# Mutating a minibinder against a RelE/ParE family toxin

The target is a type II toxin-antitoxin system RelE/ParE family toxin from Sphingomonadaceae.

Target sequence: MTVGYVLSAAAEADLRDIIRYTRRQWGDTQTRAYIAKLQCGIESVSAGQGVFRDMTALYPGLRMVHCEHHFIFCLPRAKAPALVVAMFHERMDLMTRVADRLK

Starting binder sequence: NRRLALLKIYLFYYQKIYKKYEAKKISKKEQEKIAKEMEKLMEKMIKKGASKEEIQKALDEFIKKQ

The two are predicted to dock like this:
């Protein structure tokens, strides 16, 4: 079974932060359920399925999806799995944070 | 880089739409429709060669109408 996406090092750190915060607030069971929902969202946007924002006109290949309480950004690649570059809480300043990730 | 600057403008106003309609408890589907209208306005202005400032002013006015 081929994985349709890879997390960048920065996105992996984002996920670890999400897990830590959610576990502190809601415990292990709720955290696992929440992460499963985010993973489903990542799988869908990586495959070009479901509801997502195609932002190619502004940055080549960039996709954004609002999944649960996080925005997930990814870049599809021609001969590699899509690259997830960021997972930011919906309350974060996206303008600054996304720009820093696309350098 | 012009594309990165325009991306920043888009994300700023996209998030404003989200926060405004979250406060009004408007559905995500309706939020997406409005975000699409904003995107089309911005693309139209970009094609016409509008400045960053002109785009920001138009988006400010767009948000006020919502």
């Amino acid at each position: 079974m081929t994985v349709g996406y890879v997390l960048s090092a920065a996105a992996e750190a984002d996920l670890r932060d999400i897990i830590r915060y959610t576990r502190r607030q809601w415990g292990d069971t709720q955290t696992r359920a929440y992460i499963a929902k985010l993973q489903c969202g990542i799988e869908s946007v990586s495959a070009g399925q479901g509801v997502f924002r195609d932002m190619t006109a502004l940055y080549p290949g960039l996709r954004m999806v609002h999944c649960e309480h996080h925005f997930i950004f990814c870049l599809p690649r021609a001969k590699a799995p899509a690259l997830v570059v960021a997972m930011f809480h919906e309350r974060m300043d996206l303008m600054t944070r996304v720009a820093d990730r696309l350098k | 880089n012009r594309r990165l600057a325009l991306l920043k403008i888009y994300l700023f106003y996209y998030q404003k739409i989200y926060k405004k309609y979250e406060a009004k408890k408007i559905s995500k589907k309706e939020q997406e429709k409005i975000a699409k209208e904003m995107e089309k306005l911005m693309e139209k202005m970009i094609k016409k060669g509008a400045s960053k400032e002109e785009i920001q002013k138009a988006l400010d006015e767009f948000i006020k109408k919502q």

All structures and binding effects described here are computed predictions, not experimental findings.

## Round 1: Leu11Tyr/Phe12Leu

Leu11Tyr/Phe12Leu likely disfavors complex formation, and strongly. In the starting design, which serves as the reference, Leu11 on the first helix lies against target Met55, Phe73, Leu94, Met95 and Val98, while Phe12 touches Met95. The variant cannot be placed reliably on the target. Burying a tyrosine hydroxyl among these nonpolar side chains may be costly, although the smaller residue at position 12 could also contribute.

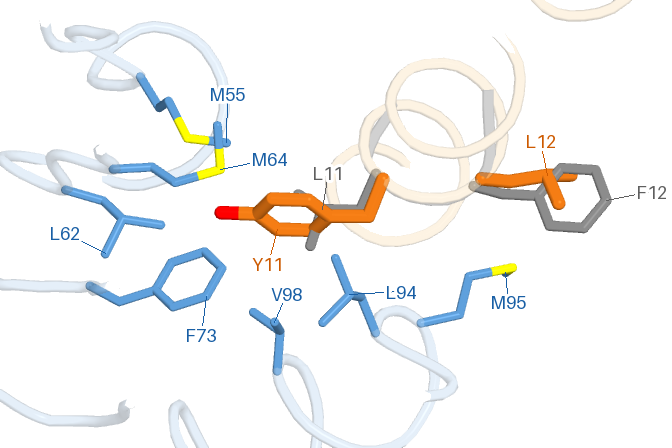
Leu11Tyr/Phe12Leu near target Met55, Phe73, Leu94, Met95 and Val98, with old side chains in gray, new ones in orange and target residues in blue. These views use one predicted model apiece and draw its polar contacts as dashes; the text counts only contacts that most of the models share.

## Round 2: Arg3Phe/Phe12Leu

Consider Arg3Phe/Phe12Leu, which is predicted to hurt binding. The binder's Arg3 rests on target loop residues Leu58 and Pro60, and the variant has no dependable binding mode. Arginine can lay its aliphatic stem on a loop while keeping its charge in water, which phenylalanine cannot imitate. Phe12Leu recurs here, so altered packing on target Met95 is equally plausible as a cause.

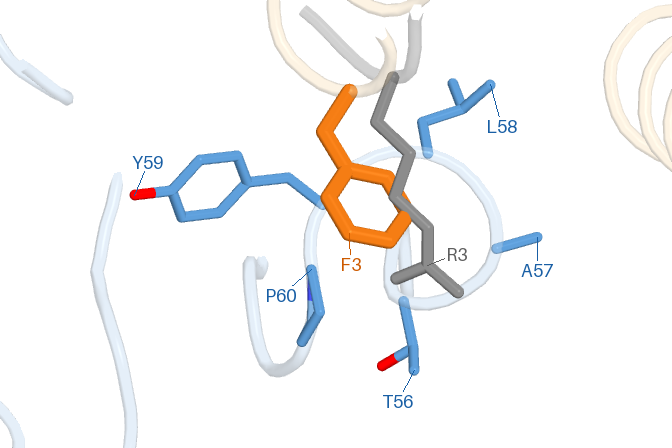
Arg3Phe beside target Leu58, Tyr59 and Pro60.

## Round 3: Tyr14Trp/Lys28Ser

The Tyr14Trp/Lys28Ser variant is expected to bind less strongly than the reference. The binder's Tyr14 contacts strand residues Met64 and Phe71 of the target, whereas tryptophan keeps only Met64, suggesting that the larger ring fits less well. Ser28, on the second helix, gives up lysine's faint contact with target His66 and Glu68. Binder Leu4 newly reaches target Leu102, apparently without compensating.

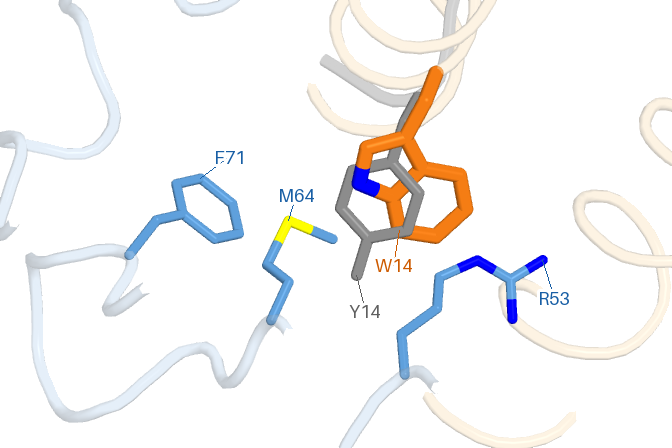
Tyr14Trp with target Arg53, Met64 and Phe71.

## Round 4: Arg3Ser/Tyr14Glu

Predicted binding with Arg3Ser/Tyr14Glu worsens, and the binder's position becomes uncertain. Serine is probably too short to cover target Leu58 and Pro60 as arginine does. Glutamate replaces the ring facing target Met64 and Phe71 with a charge that prefers water. Either change could account for the decline.

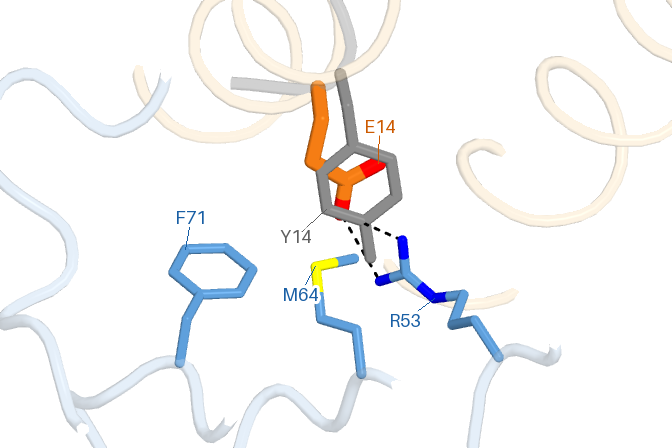
Tyr14Glu near target Arg53, Met64 and Phe71.

## Round 5: Leu11Lys/Phe12His

The binder with Leu11Lys/Phe12His is predicted to underperform the reference by a wide margin. No trustworthy complex emerges. In the original arrangement, Lys11 would bring a charge into the hydrophobic patch around target Phe73, Leu94 and Val98, and His12 would offer Met95 a more polar ring. Both changes probably make this surface harder to bury.

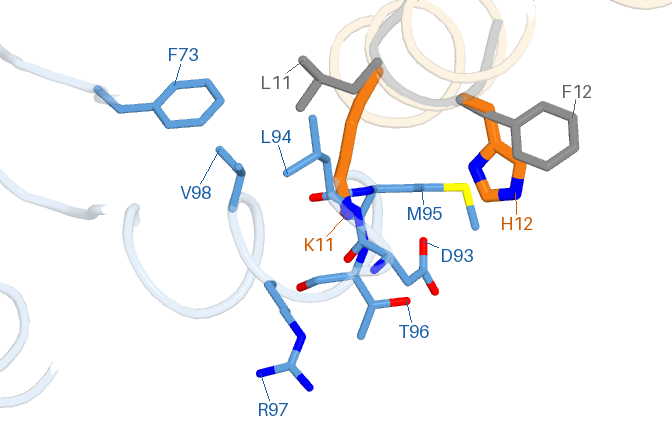
Leu11Lys/Phe12His, laid onto the earlier design's pose, near target Phe73, Leu94, Met95 and Val98.

## Round 6: Leu4Met/Leu7Tyr

Leu4Met/Leu7Tyr likely makes complex formation much less favorable. In the reference, Leu4 touches target Ala99, and Leu7 sits against target Leu58, Tyr59 and Leu62. The variant finds no convincing placement. Tyrosine may be too long and polar for the space at position 7, though its effect cannot be separated from that of methionine.

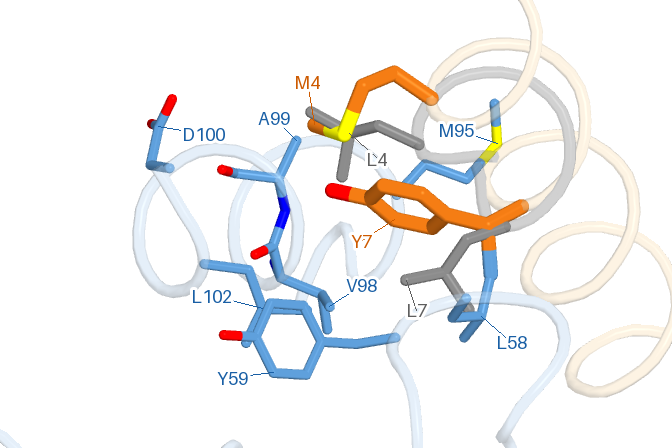
Leu4Met/Leu7Tyr with target Leu58, Tyr59, Val98, Ala99 and Leu102.

## Round 7: Leu4His/Lys8Phe

Next is Leu4His/Lys8Phe, which is expected to weaken binding. Both binder positions face a target helix, Leu4 meeting Ala99 and Lys8 meeting Met95 and Ala99. The variant's geometry is too uncertain to assign new contacts. Rigid rings may fit this surface less readily than the aliphatic chains they replace.

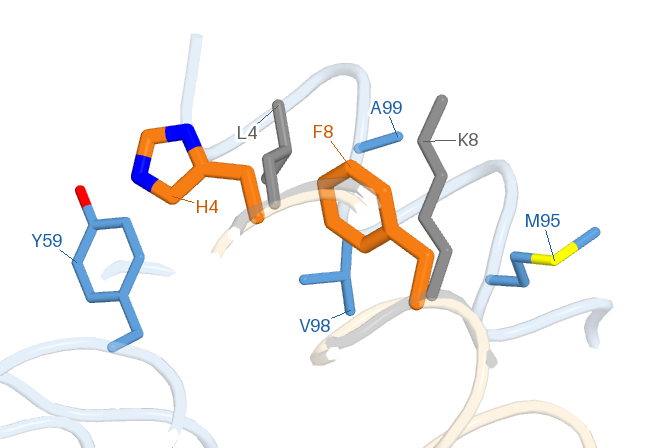
Leu4His/Lys8Phe beside target Tyr59, Met95, Val98 and Ala99.

## Round 8: Arg3Tyr/Lys8Arg

Modelled against the target, the Arg3Tyr/Lys8Arg variant binds less strongly than the reference. Tyr3 only grazes target Leu58 and loses Pro60. Arg8 preserves the contacts with target Met95 and Ala99 but brings its positive charge close to Lys103. Reduced packing and repulsion may together outweigh a new contact between binder Leu4 and target Tyr59.

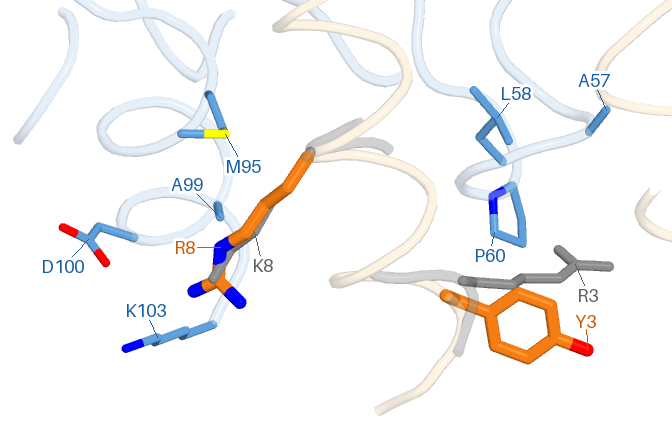
Arg3Tyr/Lys8Arg with target Leu58, Pro60, Met95, Ala99 and Lys103.

## Round 9: Tyr18Phe/Ile46Val

Predicted binding with Tyr18Phe/Ile46Val holds about steady. Phe18 still lies against target His66 and Glu90, although it lacks the hydroxyl that hydrogen bonds to Glu90. Val46 loses a marginal contact with target Leu58. The ring at position 18 therefore seems more important than its hydroxyl. With no clear gain, the starting design remains the reference.

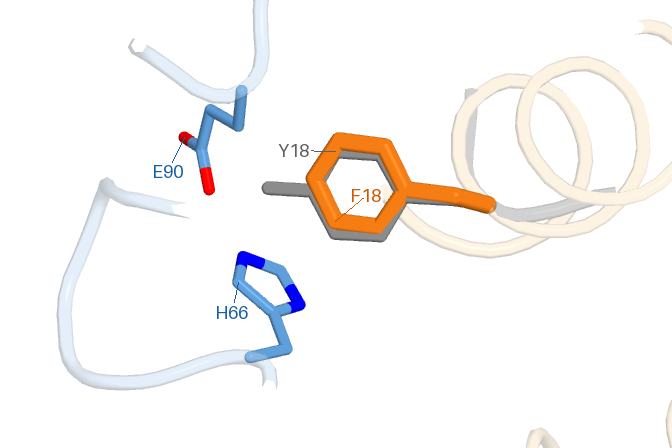
Tyr18Phe beside target His66 and Glu90.

## Round 10: Leu7Ile/Leu11Phe

The binder with Leu7Ile/Leu11Phe is predicted to outbind the reference. Phe11 retains leucine's partners and also reaches target Met64. Ile7 keeps target Leu58 and Tyr59, exchanging Leu62 for Val98, Ala99 and Leu102. Elsewhere, binder Leu4 gains target Leu102, while binder Arg3 loses Leu58 and Tyr18 loses its packing and hydrogen bond with Glu90.

Fuller hydrophobic packing plausibly explains the gain, though neither mutation is isolated. Comparison with round 1 suggests that position 11 accepts a ring if it carries no hydroxyl. Both mutations enter the new reference.

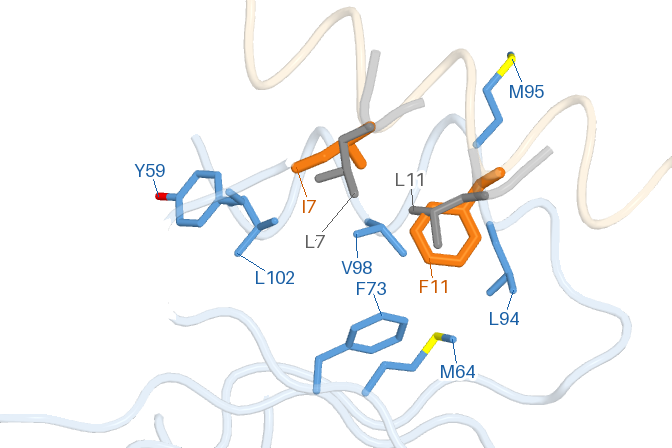
Leu7Ile/Leu11Phe among target Tyr59, Met64, Phe73, Leu94, Val98 and Leu102.

## Round 11: Lys19Tyr/Ala35Val

Lys19Tyr/Ala35Val likely favors complex formation. The binder's Lys19 has no persistent partner, whereas Tyr19 lies against target Arg91. An aromatic face suits arginine, and removing a nearby positive charge may also help. Val35, like alanine, only brushes target Arg53, so the contacts point toward position 19 without proving it responsible. Both mutations are carried forward.

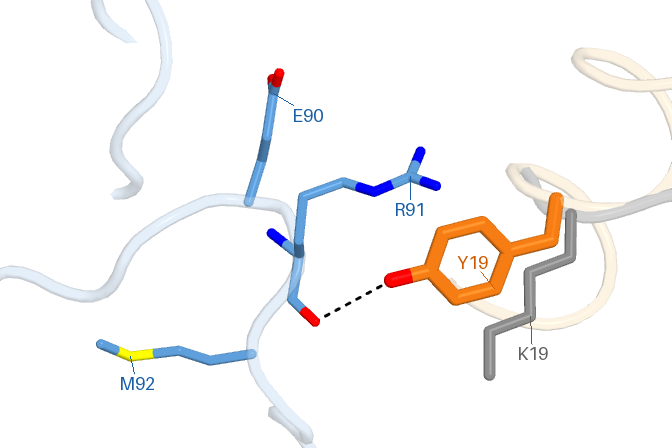
Lys19Tyr beside target Glu90, Arg91 and Met92.

## Round 12: Arg3Asp/Gln15Asn

Take Arg3Asp/Gln15Asn, which is predicted to hurt binding severely. The binder's Gln15 hydrogen bonds to the backbone of target Glu90, Met92 and Leu94, and also packs against Leu94. Asparagine, a methylene shorter, keeps none of this, presumably because its amide cannot reach. Asp3 likewise loses arginine's contacts with target Tyr59 and Pro60. Binder Arg2 and Leu4 newly engage Tyr59, the former with a hydrogen bond, but this appears insufficient.

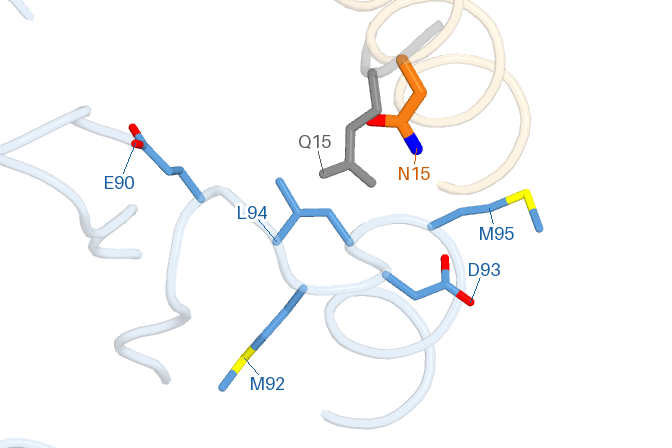
Gln15Asn near target Glu90, Met92 and Leu94.

## Round 13: Tyr10Ala/Val35Glu

The Tyr10Ala/Val35Glu variant is expected to bind far less strongly than the reference. The binder's Tyr10 covers target Met55 and Leu58, a surface that alanine would leave largely exposed. Glu35 could in principle pair with target Arg53, which valine only skims, but no reliable complex is obtained to show this. Loss of the ring is the more natural explanation.

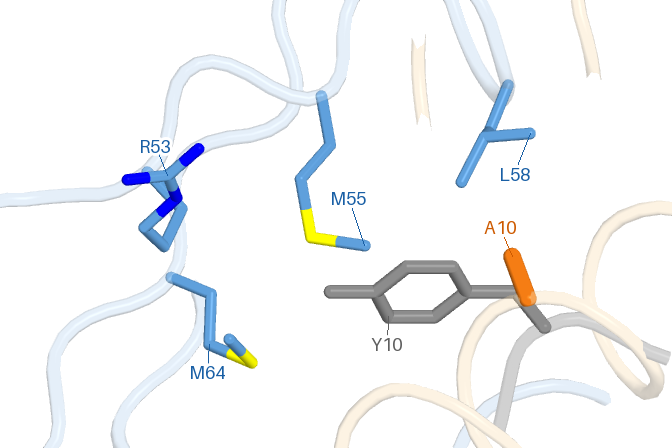
Tyr10Ala with target Arg53, Met55, Leu58 and Met64.

## Round 14: Tyr14Lys/Ile46Tyr

Predicted binding with Tyr14Lys/Ile46Tyr worsens sharply, leaving no well-defined arrangement. Like glutamate earlier, Lys14 offers a charge where target Met64 and Phe71 had met a ring, suggesting that neither sign suits this site. Tyr46 also adds bulk where isoleucine lightly touches target Ala57 and Leu58, and may share responsibility.

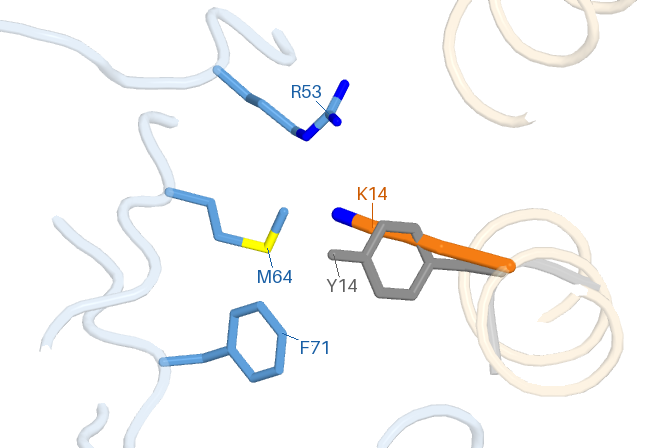
Tyr14Lys, laid onto the earlier design's pose, near target Arg53, Met64 and Phe71.

## Round 15: Tyr10Val/Tyr19Trp

The binder with Tyr10Val/Tyr19Trp falls far short of the reference in predicted binding. Its placement is unresolved. Valine is hydrophobic but probably too short to span target Met55 and Leu58 as tyrosine does. Trp19 could in principle still stack on target Arg91, although its effect is unknown in this combination.

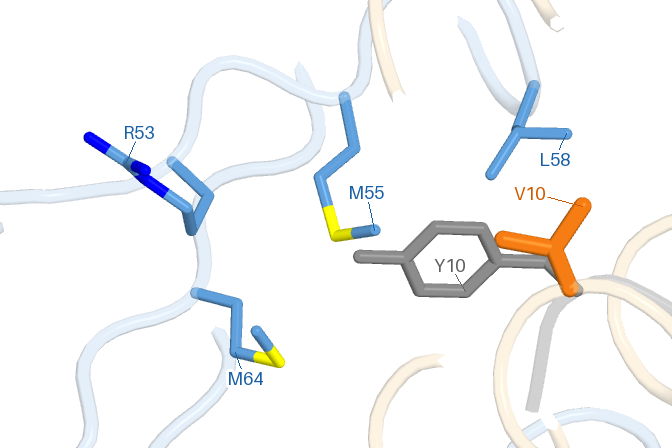
Tyr10Val with target Arg53, Met55, Leu58 and Met64.

## Round 16: Tyr19Glu/Glu22Gly

Tyr19Glu/Glu22Gly likely disfavors complex formation. The reference engages target Arg91 through Tyr19 packing and a Glu22 salt bridge, and neither replacement maintains a target contact. Binder Gln15 also loses its hydrogen bond to the backbone of target Glu90. A complementary charge at position 19 thus seems insufficient to hold this loop, and glycine may additionally loosen the binder's helix.

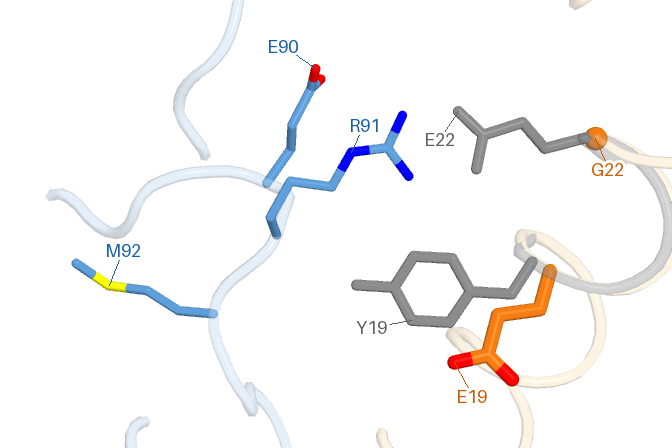
Tyr19Glu/Glu22Gly beside target Glu90, Arg91 and Met92.

## Round 17: Tyr10Glu/Tyr19Phe

Turning to Tyr10Glu/Tyr19Phe, the prediction is much weaker binding. No credible binding mode is found. Glu10 would set a carboxylate against target Met55 and Leu58, whereas Phe19 preserves a ring that could meet target Arg91. Alanine, valine and glutamate at position 10 all accompany large declines, which implicates the loss of Tyr10, although each comes with a second mutation.

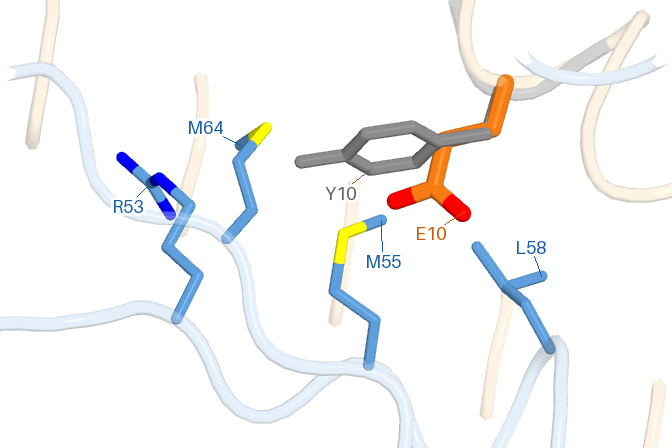
Tyr10Glu, laid onto the earlier design's pose, near target Arg53, Met55, Leu58 and Met64.

## Round 18: Tyr18Phe/Glu22Lys

The Tyr18Phe/Glu22Lys variant is predicted to bind more strongly than the reference. By this stage, binder Tyr18 makes only glancing contact with target Glu90 and Arg91, whereas Phe18 settles against His66, Phe71 and Glu90. The charge reversal at position 22 moves its salt bridge from target Arg91 to Glu90.

The variant containing Tyr18Phe in round 9 was roughly neutral, so the benefit may come from Lys22, from the changed background, or from the two mutations acting together. Both are kept in the reference.

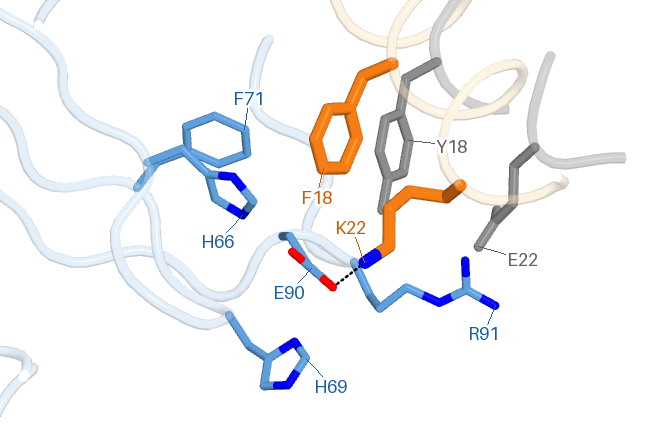
Tyr18Phe/Glu22Lys with target His66, Phe71, Glu90 and Arg91.

## Round 19: Tyr14Ile/Glu32Trp

Predicted binding with Tyr14Ile/Glu32Trp worsens greatly. Ile14 loses tyrosine's contacts with target Met64 and Phe71. Trp32, replacing a glutamate that hardly reaches target Arg53, packs against Arg53, Met64, His66 and Phe71 and hydrogen bonds to His66. Binder Ile7 also gains target Leu58 and Leu102.

However, binder Phe18 loses His66 and Glu90, and Lys22 trades its salt bridge for proximity to the like-charged target Arg91. Tryptophan appears to occupy the vacated surface at the expense of neighboring interactions, and the reference stands.

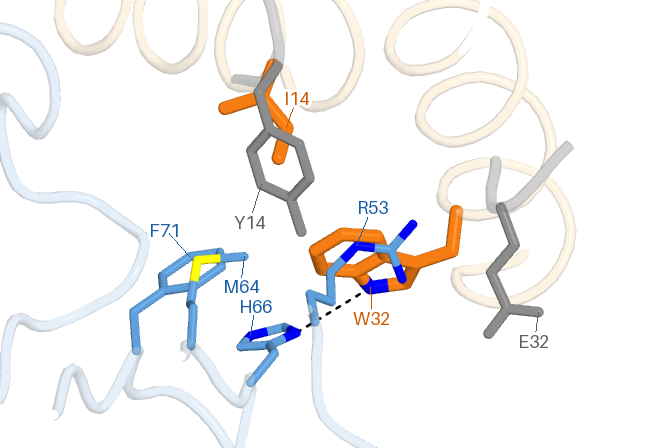
Tyr14Ile/Glu32Trp with target Arg53, Met64, His66 and Phe71.

## The resulting design

The best design is that of round 18, carrying Leu7Ile/Leu11Phe/Tyr18Phe/Lys19Tyr/Glu22Lys/Ala35Val. It is predicted to bind far better than the starting design, with a confidently modelled interface.

Final binder sequence: NRRLALIKIYFFYYQKIFYKYKAKKISKKEQEKIVKEMEKLMEKMIKKGASKEEIQKALDEFIKKQ

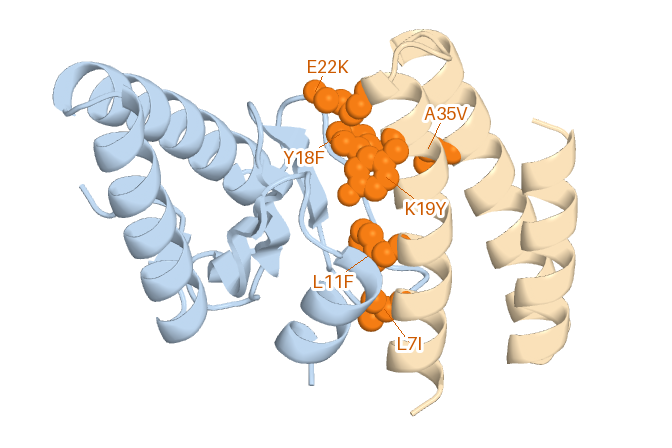
The final complex, with the target in pale blue, the binder in pale orange and side chains that differ from the start as orange spheres.

## What the target asks of a binder

Because the mutations come in pairs, preferences at single positions remain inferences. The predictions favor a first helix with a hydrophobic center: Phe11 against target Met55, Met64, Phe73, Leu94 and Val98, and Ile7 against Tyr59, Val98 and Ala99. Flanking it, they favor retaining Tyr10 over target Met55 and Leu58, and Tyr14 over Met64 and Phe71. Binder Arg3, Leu4, Lys8 and Phe12 complete this surface, and no variant replacing them improves predicted binding.

At the target loop around Glu90, the models favor a glutamine at position 15 that can reach the backbone, a ring at 18 and a lysine at 22 to pair with Glu90. Tyr19 also engages this loop, hydrogen bonding to the Glu90 backbone in the final model. The second helix adds support, with Val35 and a Glu39 salt bridge at target Arg53, Met42 at Leu58 and Glu43 at Ala57.

The predictions disfavor charges at binder positions 10, 11 and 14, tyrosine at 7 or 11, smaller side chains at 10, 14 or 15, and tryptophan at 14. They also argue against bulky additions that gain contacts while displacing those around target Glu90.